# Designing a minibinder for a Crp/Fnr family transcriptional regulator

The target is a Crp/Fnr family transcriptional regulator from Pseudomonadota.

Target sequence: MLLPTQNLSDEKRKLLKLYSALSEQDKLSLLAFAEFLLQRSVPDAEENKPTQLPEPKPIPRPEGESVVGAIKRLSESYHMLERSALLTETSSLMTAHVMHGRSAAEVIDELEALFKRHYEELVSTLREQ

Starting binder: DDEDEEEEREEARRFMREALELILSDGSDEAIRRFYRRGRRGSRLVRVRASRFYFMYELARRQ

All structures and changes in binding described here are computed, not measured.

## Round 1

The R17→I/A19→L/L24→A/D26→E variant is built from the starting binder and is predicted to bind far more weakly. In the starting design, binder L24 lies against target I71 and R83, and binder D26 forms a salt bridge with target K72; positions 17 and 19 make only slight contact. Alanine removes most of the hydrophobic side chain at 24, a plausible cost, but the variant cannot be placed reliably on the target.

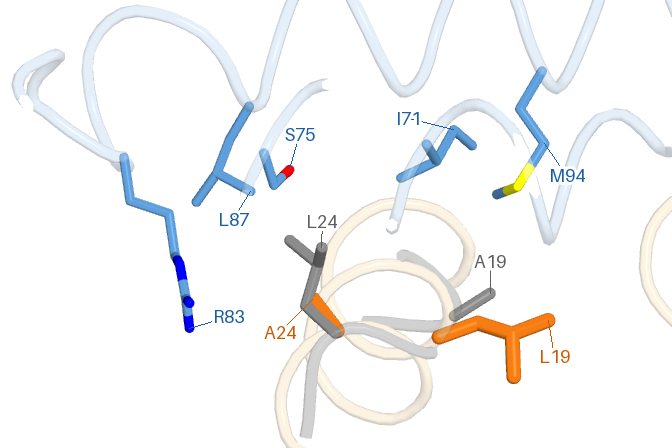
L24→A and A19→L overlaid on the earlier pose near target I71, R83, L87 and M94, with old side chains gray, new ones orange and target residues blue. These views use one predicted model apiece and draw its polar contacts as dashes; the text counts only contacts that most of the models share.

## Round 2

For M16→L/S25→N, the computed result is a large loss of binding relative to the starting design. Binder M16 rests on target M94, while binder S25 has no steady partner. Both substitutions are chemically mild, and with no dependable model of the new complex, the contacts do not explain the loss.

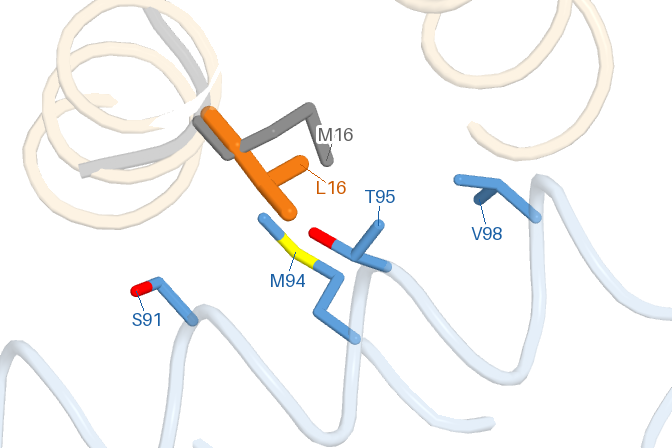
M16→L overlaid on the earlier pose near target S91, M94, T95 and V98.

## Round 3

Under E21→A/L24→I, the interface is expected to become much weaker. Binder E21 originally leans on target L87, next to the patch covered by L24. Alanine has less reach, and isoleucine branches closer to the backbone than leucine, so either could spoil the fit. The variant's binding mode is uncertain.

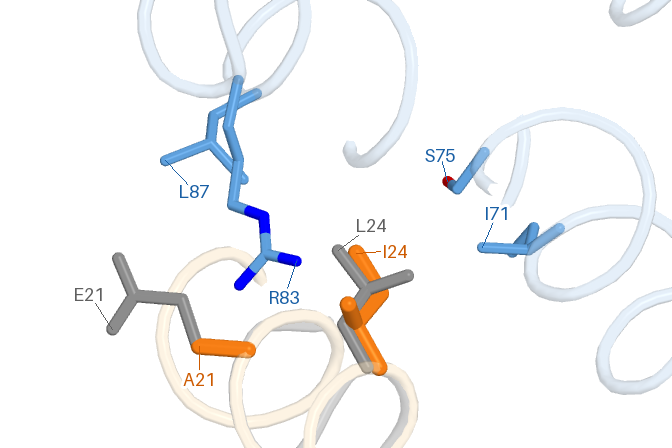
L24→I and E21→A overlaid on the earlier pose near target I71, R83 and L87.

## Round 4

With the starting design as the baseline, L24→F/M56→K sharply lowers predicted affinity. Binder M56, in helix 3, sits among target V68, M94, H97 and V98. Lysine would bring a charge into this largely nonpolar patch, while phenylalanine may be too bulky at 24. No reliable pose emerges to test either idea.

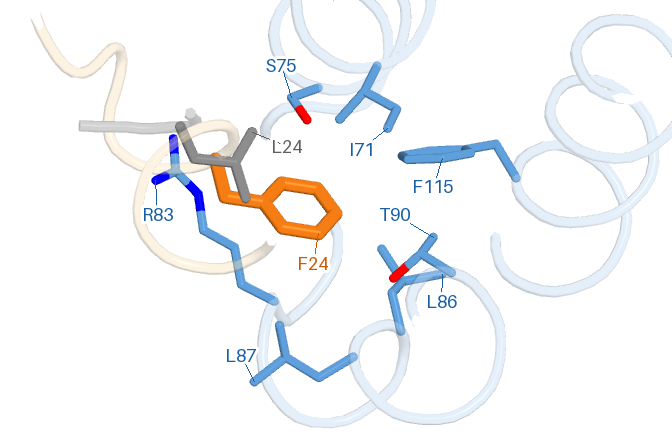
L24→F among target I71, R83, L86, L87 and T90.

## Round 5

The R17→T/L24→H/V48→I/R52→L variant, set against the starting design, is predicted to be a far weaker binder. Binder V48 and R52 both contact target M99, and R52 also touches target V98 and hydrogen-bonds to the M99 backbone. Leucine's side chain cannot make that bond, and histidine makes position 24 more polar. The variant has no well-defined pose, so the cause remains open.

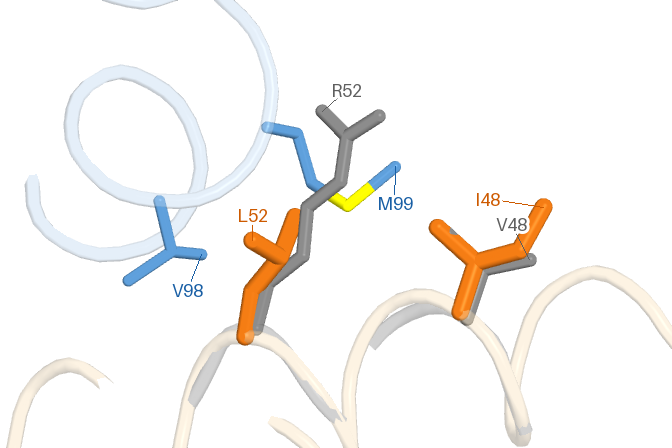
R52→L and V48→I overlaid on the earlier pose near target V98 and M99.

## Round 6

The L20→A/L59→I variant, also built from the starting design, is predicted to be the stronger binder. Binder A20 keeps leucine's contacts with target T90 and S91 but gives up I71 and L87. Its neighbors take these up: binder I23 reaches I71, and binder R17 settles against L87 and forms a backbone hydrogen bond to S91. Binder M56 loses target M94.

A small residue at 20 may let helix 1 seat better, although L59→I, with no steady contact before or after, could also contribute. Both are carried forward in the best design so far.

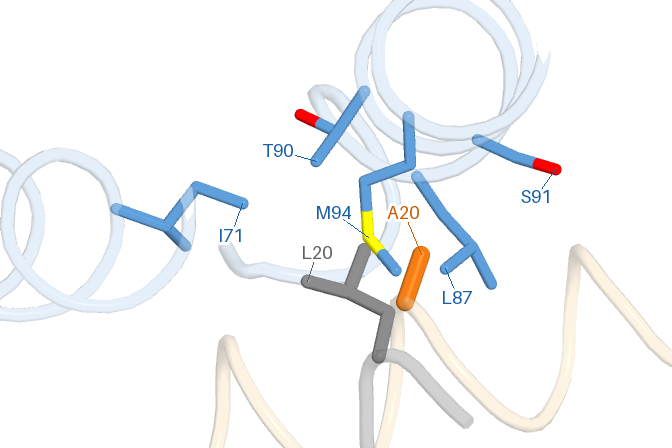
L20→A near target I71, L87, T90 and S91.

## Round 7

For A19→L/R49→Q/R52→A, the prediction is a large loss relative to the best design so far. Binder R49 lies against target M99, and binder R52 covers target V98 and M99 while hydrogen-bonding to the V98 backbone. Shortening both arginines could strip away this packing, and leucine adds bulk at 19, beside target M94. These are inferences, since the new complex cannot be modelled with confidence.

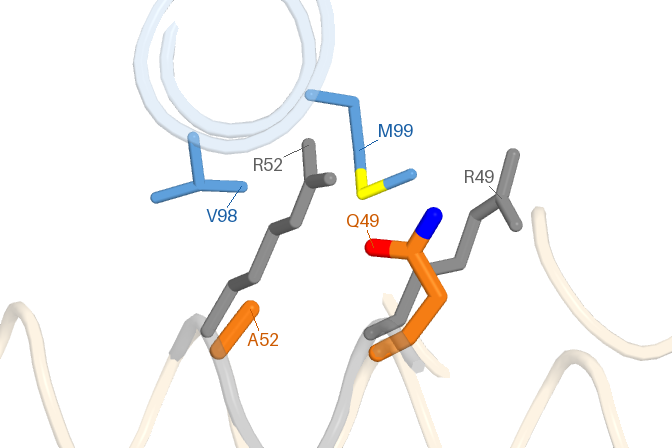
R52→A and R49→Q overlaid on the earlier pose near target V98 and M99.

## Round 8

Under R17→N/E21→Q/L24→H, the interface is expected to become weaker. Binder N17 hydrogen-bonds to target S91 but lacks arginine's contact with L87 and its hydrogen bond to T88. Binder H24 gains hydrogen bonds to target S75 and T90, yet also leaves L87, which binder Q21 only grazes, as glutamate did. The new polar bonds apparently do not repay the lost coverage of this hydrophobic residue.

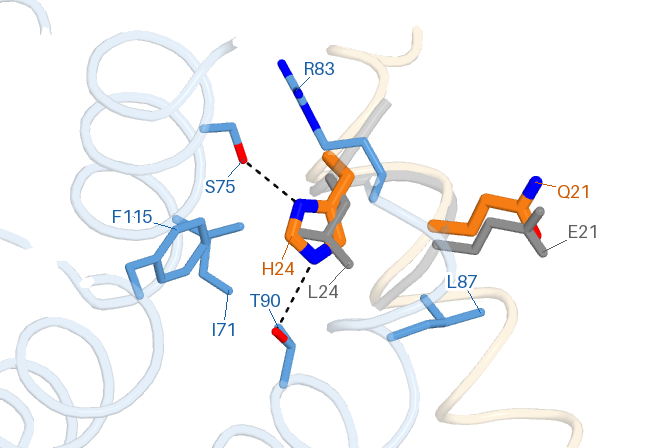
L24→H and E21→Q near target I71, S75, R83, L87 and T90.

## Round 9

With the best design so far as the baseline, R13→K/M16→L/S25→N raises predicted affinity. Binder M16 contacted target M94 and made a backbone hydrogen bond to S91; L16 loses the bond but spreads across M94, T95, V98 and M99, a surface suited to a nonpolar side chain. Binder K13 moves from the edge of target S91 onto M99, and binder N25 brushes target R83. Elsewhere, binder R52 gains a hydrogen bond to target H97, while binder V48 loses target M99.

All three substitutions are kept. Two of them fared badly in round 2, so their effect evidently depends on K13, the round 6 substitutions, or both.

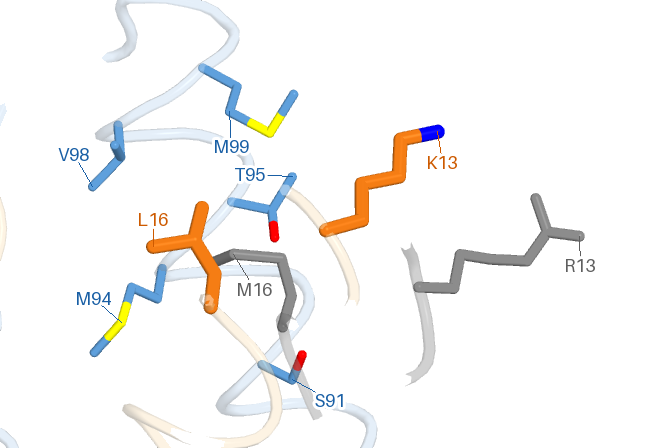
M16→L and R13→K near target M94, T95, V98 and M99.

## Round 10

The A19→L/M56→T/Y57→M variant, set against the best design so far, is a much weaker binder in the prediction. Binder M56 contacted target S66, V68 and H97, whereas the shorter threonine only skims S66. Position 57 loses target V68 as well. The binder shifts, and although its L19 meets target M94 and its D29 pairs with target K72, these gains seem not to offset the loosening of helix 3.

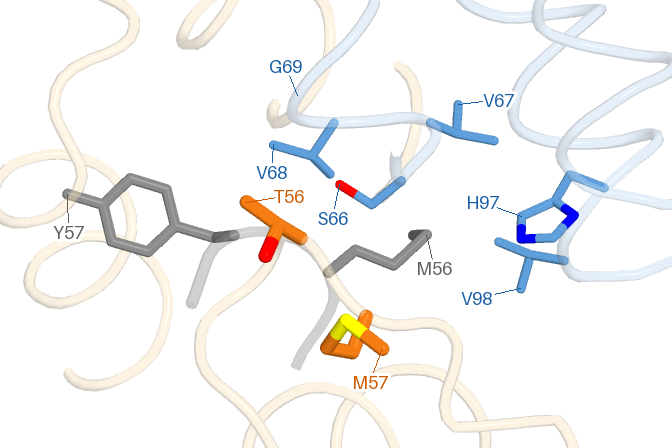
M56→T and Y57→M near target S66, V68 and H97.

## Round 11

The L16→Q/A60→K variant is built from the best design so far and is predicted to bind far more weakly. Glutamine puts a polar amide where leucine covered target M94, T95, V98 and M99. Lysine adds length and positive charge at binder position 60, which lies close to target V68 and the positively charged K72. Either could be unfavorable, and no trustworthy pose is found.

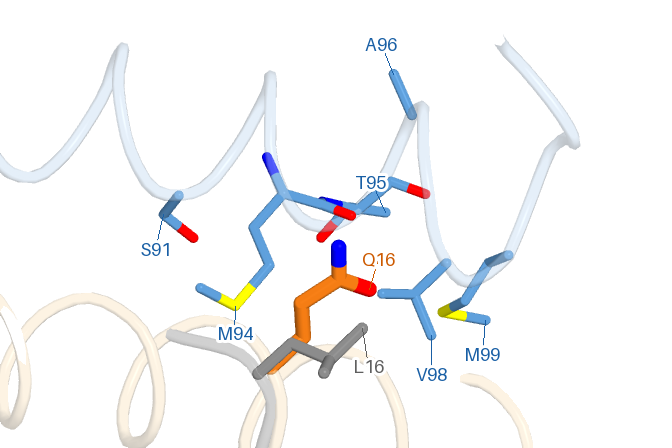
L16→Q overlaid on the earlier pose near target M94, T95, V98 and M99.

## Round 12

For L16→R/R17→L/F53→I, the computed result is a large loss of binding relative to the best design so far. Arginine brings a charge to the nonpolar site of binder L16, while leucine at 17 cannot keep the hydrogen bond to target T88. Isoleucine also removes the ring that binder F53 rests on target V68. The variant's placement is too uncertain to rank these likely costs.

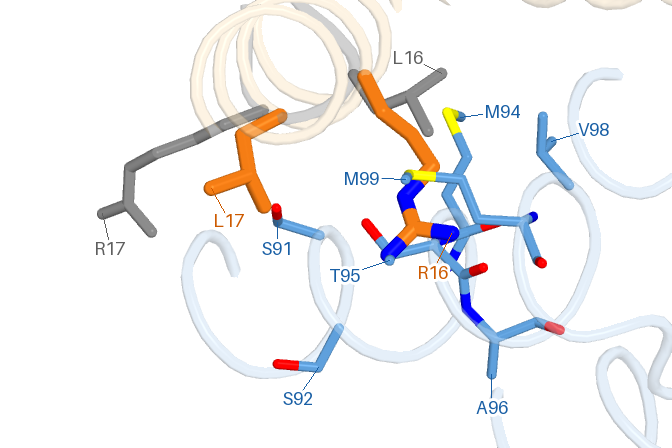
R17→L and L16→R overlaid on the earlier pose near target S91, M94, T95 and V98.

## Round 13

Under R9→P/R17→K/A19→L, the interface is expected to become much weaker. Binder K17 still touches target L87 and S91 but loses the hydrogen bond to T88, and binder R52 loses its hold on target H97 and V98. Binder L19 and F53 gain contact with target M94. Proline at 9 remains at the fringe of target M99, but it lacks a backbone amide hydrogen and may disrupt helix 1.

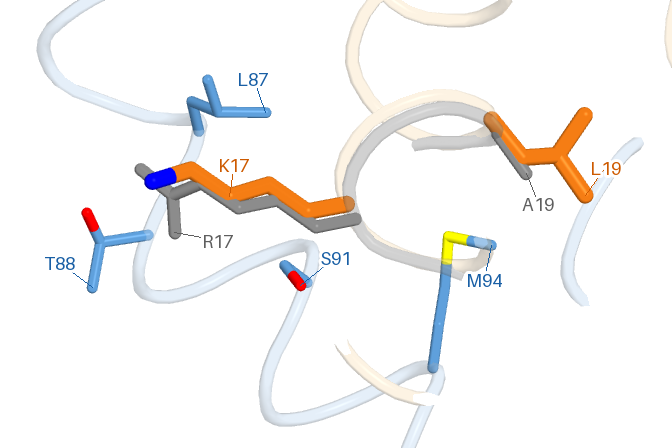
R17→K and A19→L near target L87, T88, S91 and M94.

## Round 14

With the best design so far as the baseline, D1→G/D4→E/R9→I/R49→A raises predicted affinity. Binder positions 1 and 4 stay clear of the target, position 9 still only grazes target M99, and A49 gives up most of arginine's contact with target V98 and M99. Meanwhile, binder K13 moves from target M99 to T95, binder A20 regains target T90, and binder R52 trades its hydrogen bond to target H97 for one to the V98 backbone.

The substituted residues add no contacts, so the benefit may be indirect. All four are carried forward.

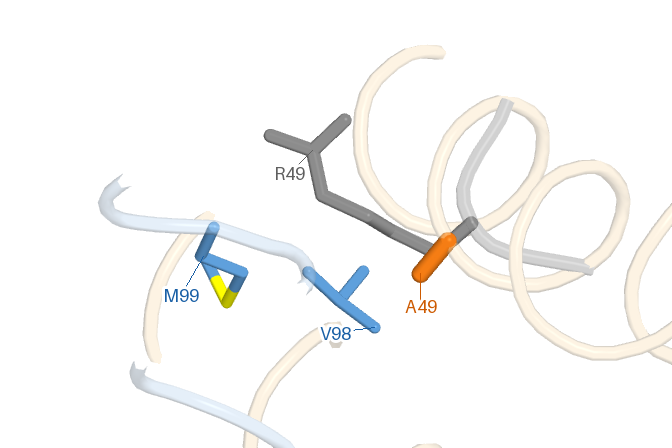
R49→A near target V98 and M99.

## Round 15

The L16→V/A49→L/R52→Y variant, set against the best design so far, is predicted to be a weaker binder. Binder V16 retains target M94 and T95 but falls short of V98 and M99. Binder L49 and Y52 both contact V98, though tyrosine hydrogen-bonds to target H97 instead of the V98 backbone. Added bulk on helix 3 does not appear to replace leucine's reach from helix 1.

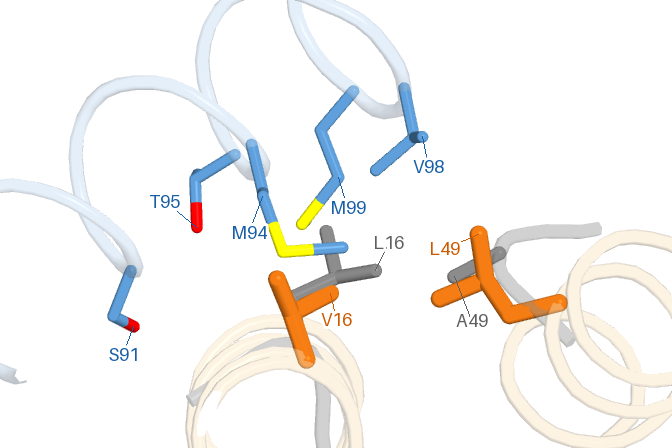
L16→V and A49→L near target M94, T95, V98 and M99.

## Round 16

The L16→I/A19→L/L24→H/D26→L variant is built from the best design so far, and its predicted binding is far weaker. The pose shifts. Binder I16 loses target M99, binder H24 hydrogen-bonds to target T90 but leaves I71 and L86, and binder L26 cannot form the salt bridge with target K72. These losses plausibly outweigh the firmer contact of binder L19 with target M94.

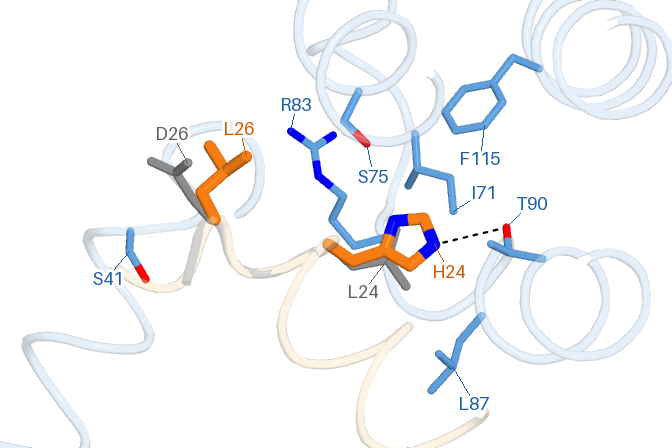
L24→H and D26→L, with the old binder overlaid on the new pose, near target I71, R83, L87 and T90.

## Round 17

For F53→A/Y57→I, the prediction is a large loss relative to the best design so far. Binder F53 spans target V68 and M94, but alanine keeps only a faint contact with M94. Binder I57 still meets V68, as tyrosine did. Helix 1 loses contacts too, including that of binder L16 with target M94, which suggests that the ring at 53 may help support the wider interface.

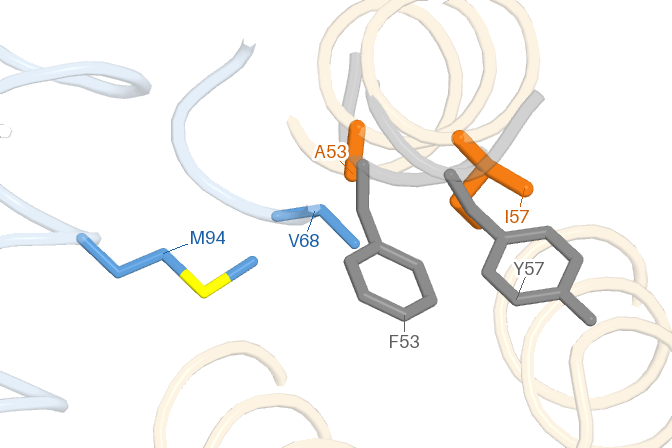
F53→A and Y57→I near target V68 and M94.

## Round 18

Under E21→F/Y57→V, the interface is expected to become neither stronger nor weaker. Binder F21 lies against target L87 as glutamate did, and binder V57 keeps tyrosine's contact with target V68. Both positions seem tolerant, unless opposing effects cancel. This points to F53→A as the likelier cause of the loss in round 17. Neither substitution is retained.

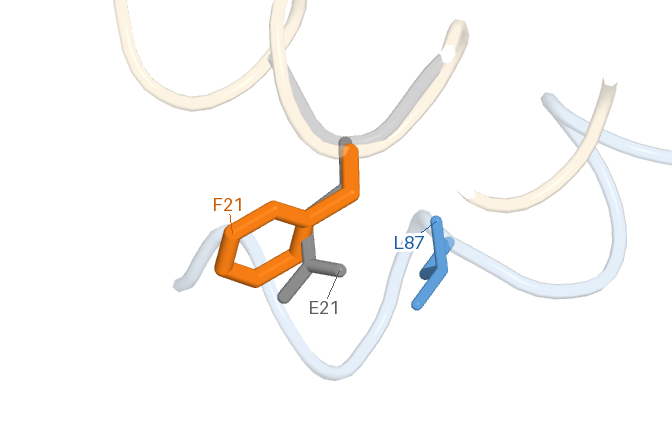
E21→F beside target L87.

## What the predictions favor

The best design overall comes from round 14. It combines D1→G/D4→E/R9→I/R13→K/M16→L/L20→A/S25→N/R49→A/L59→I and is predicted to bind far more strongly than the starting design, with a confidently modelled interface.

Final binder: GDEEEEEEIEEAKRFLREAAELILNDGSDEAIRRFYRRGRRGSRLVRVAASRFYFMYEIARRQ

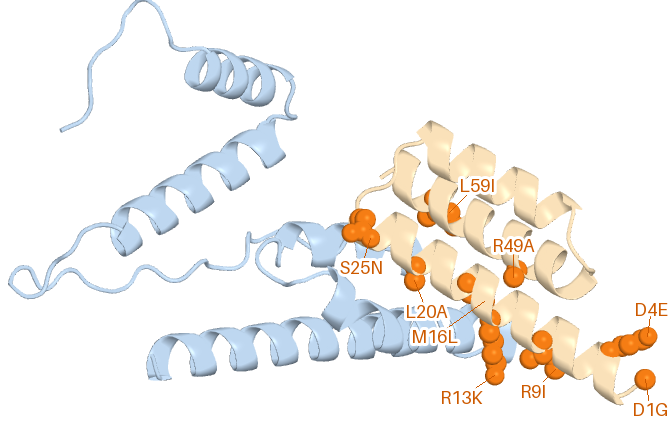
The final complex, with the target pale blue, the binder pale orange and side chains that differ from the start as orange spheres.

Because substitutions always come in groups, preferences at individual positions are inferences. On binder helix 1, the predictions favor leucine at 16, covering target M94, T95, V98 and M99, and leucine at 24, against target I71, R83, L86, L87 and T90. Between them, a small alanine at 20 fits over target T90 and S91, while binder I23 meets target V68, I71 and K72. For polar contacts, they favor arginine at 17, hydrogen-bonded to target T88, and aspartate at 26, paired with target K72.

On helix 3, they favor arginine at 52 for the target V98 backbone, phenylalanine at 53 across target V68 and M94, and a long nonpolar methionine at 56 along target S66, V67, V68 and H97. Binder positions 21 and 57 appear more forgiving, and 49 need not be large.

The substitutions to avoid are those that recur in designs with weaker predicted binding: polar or β-branched residues at 16, leucine at 19, charged or short residues at 56, and replacements for binder R17, L24, D26, R52 or F53. Above all, the predictions favor well-fitted nonpolar packing, and extra hydrogen bonds do not appear to make up for losing it.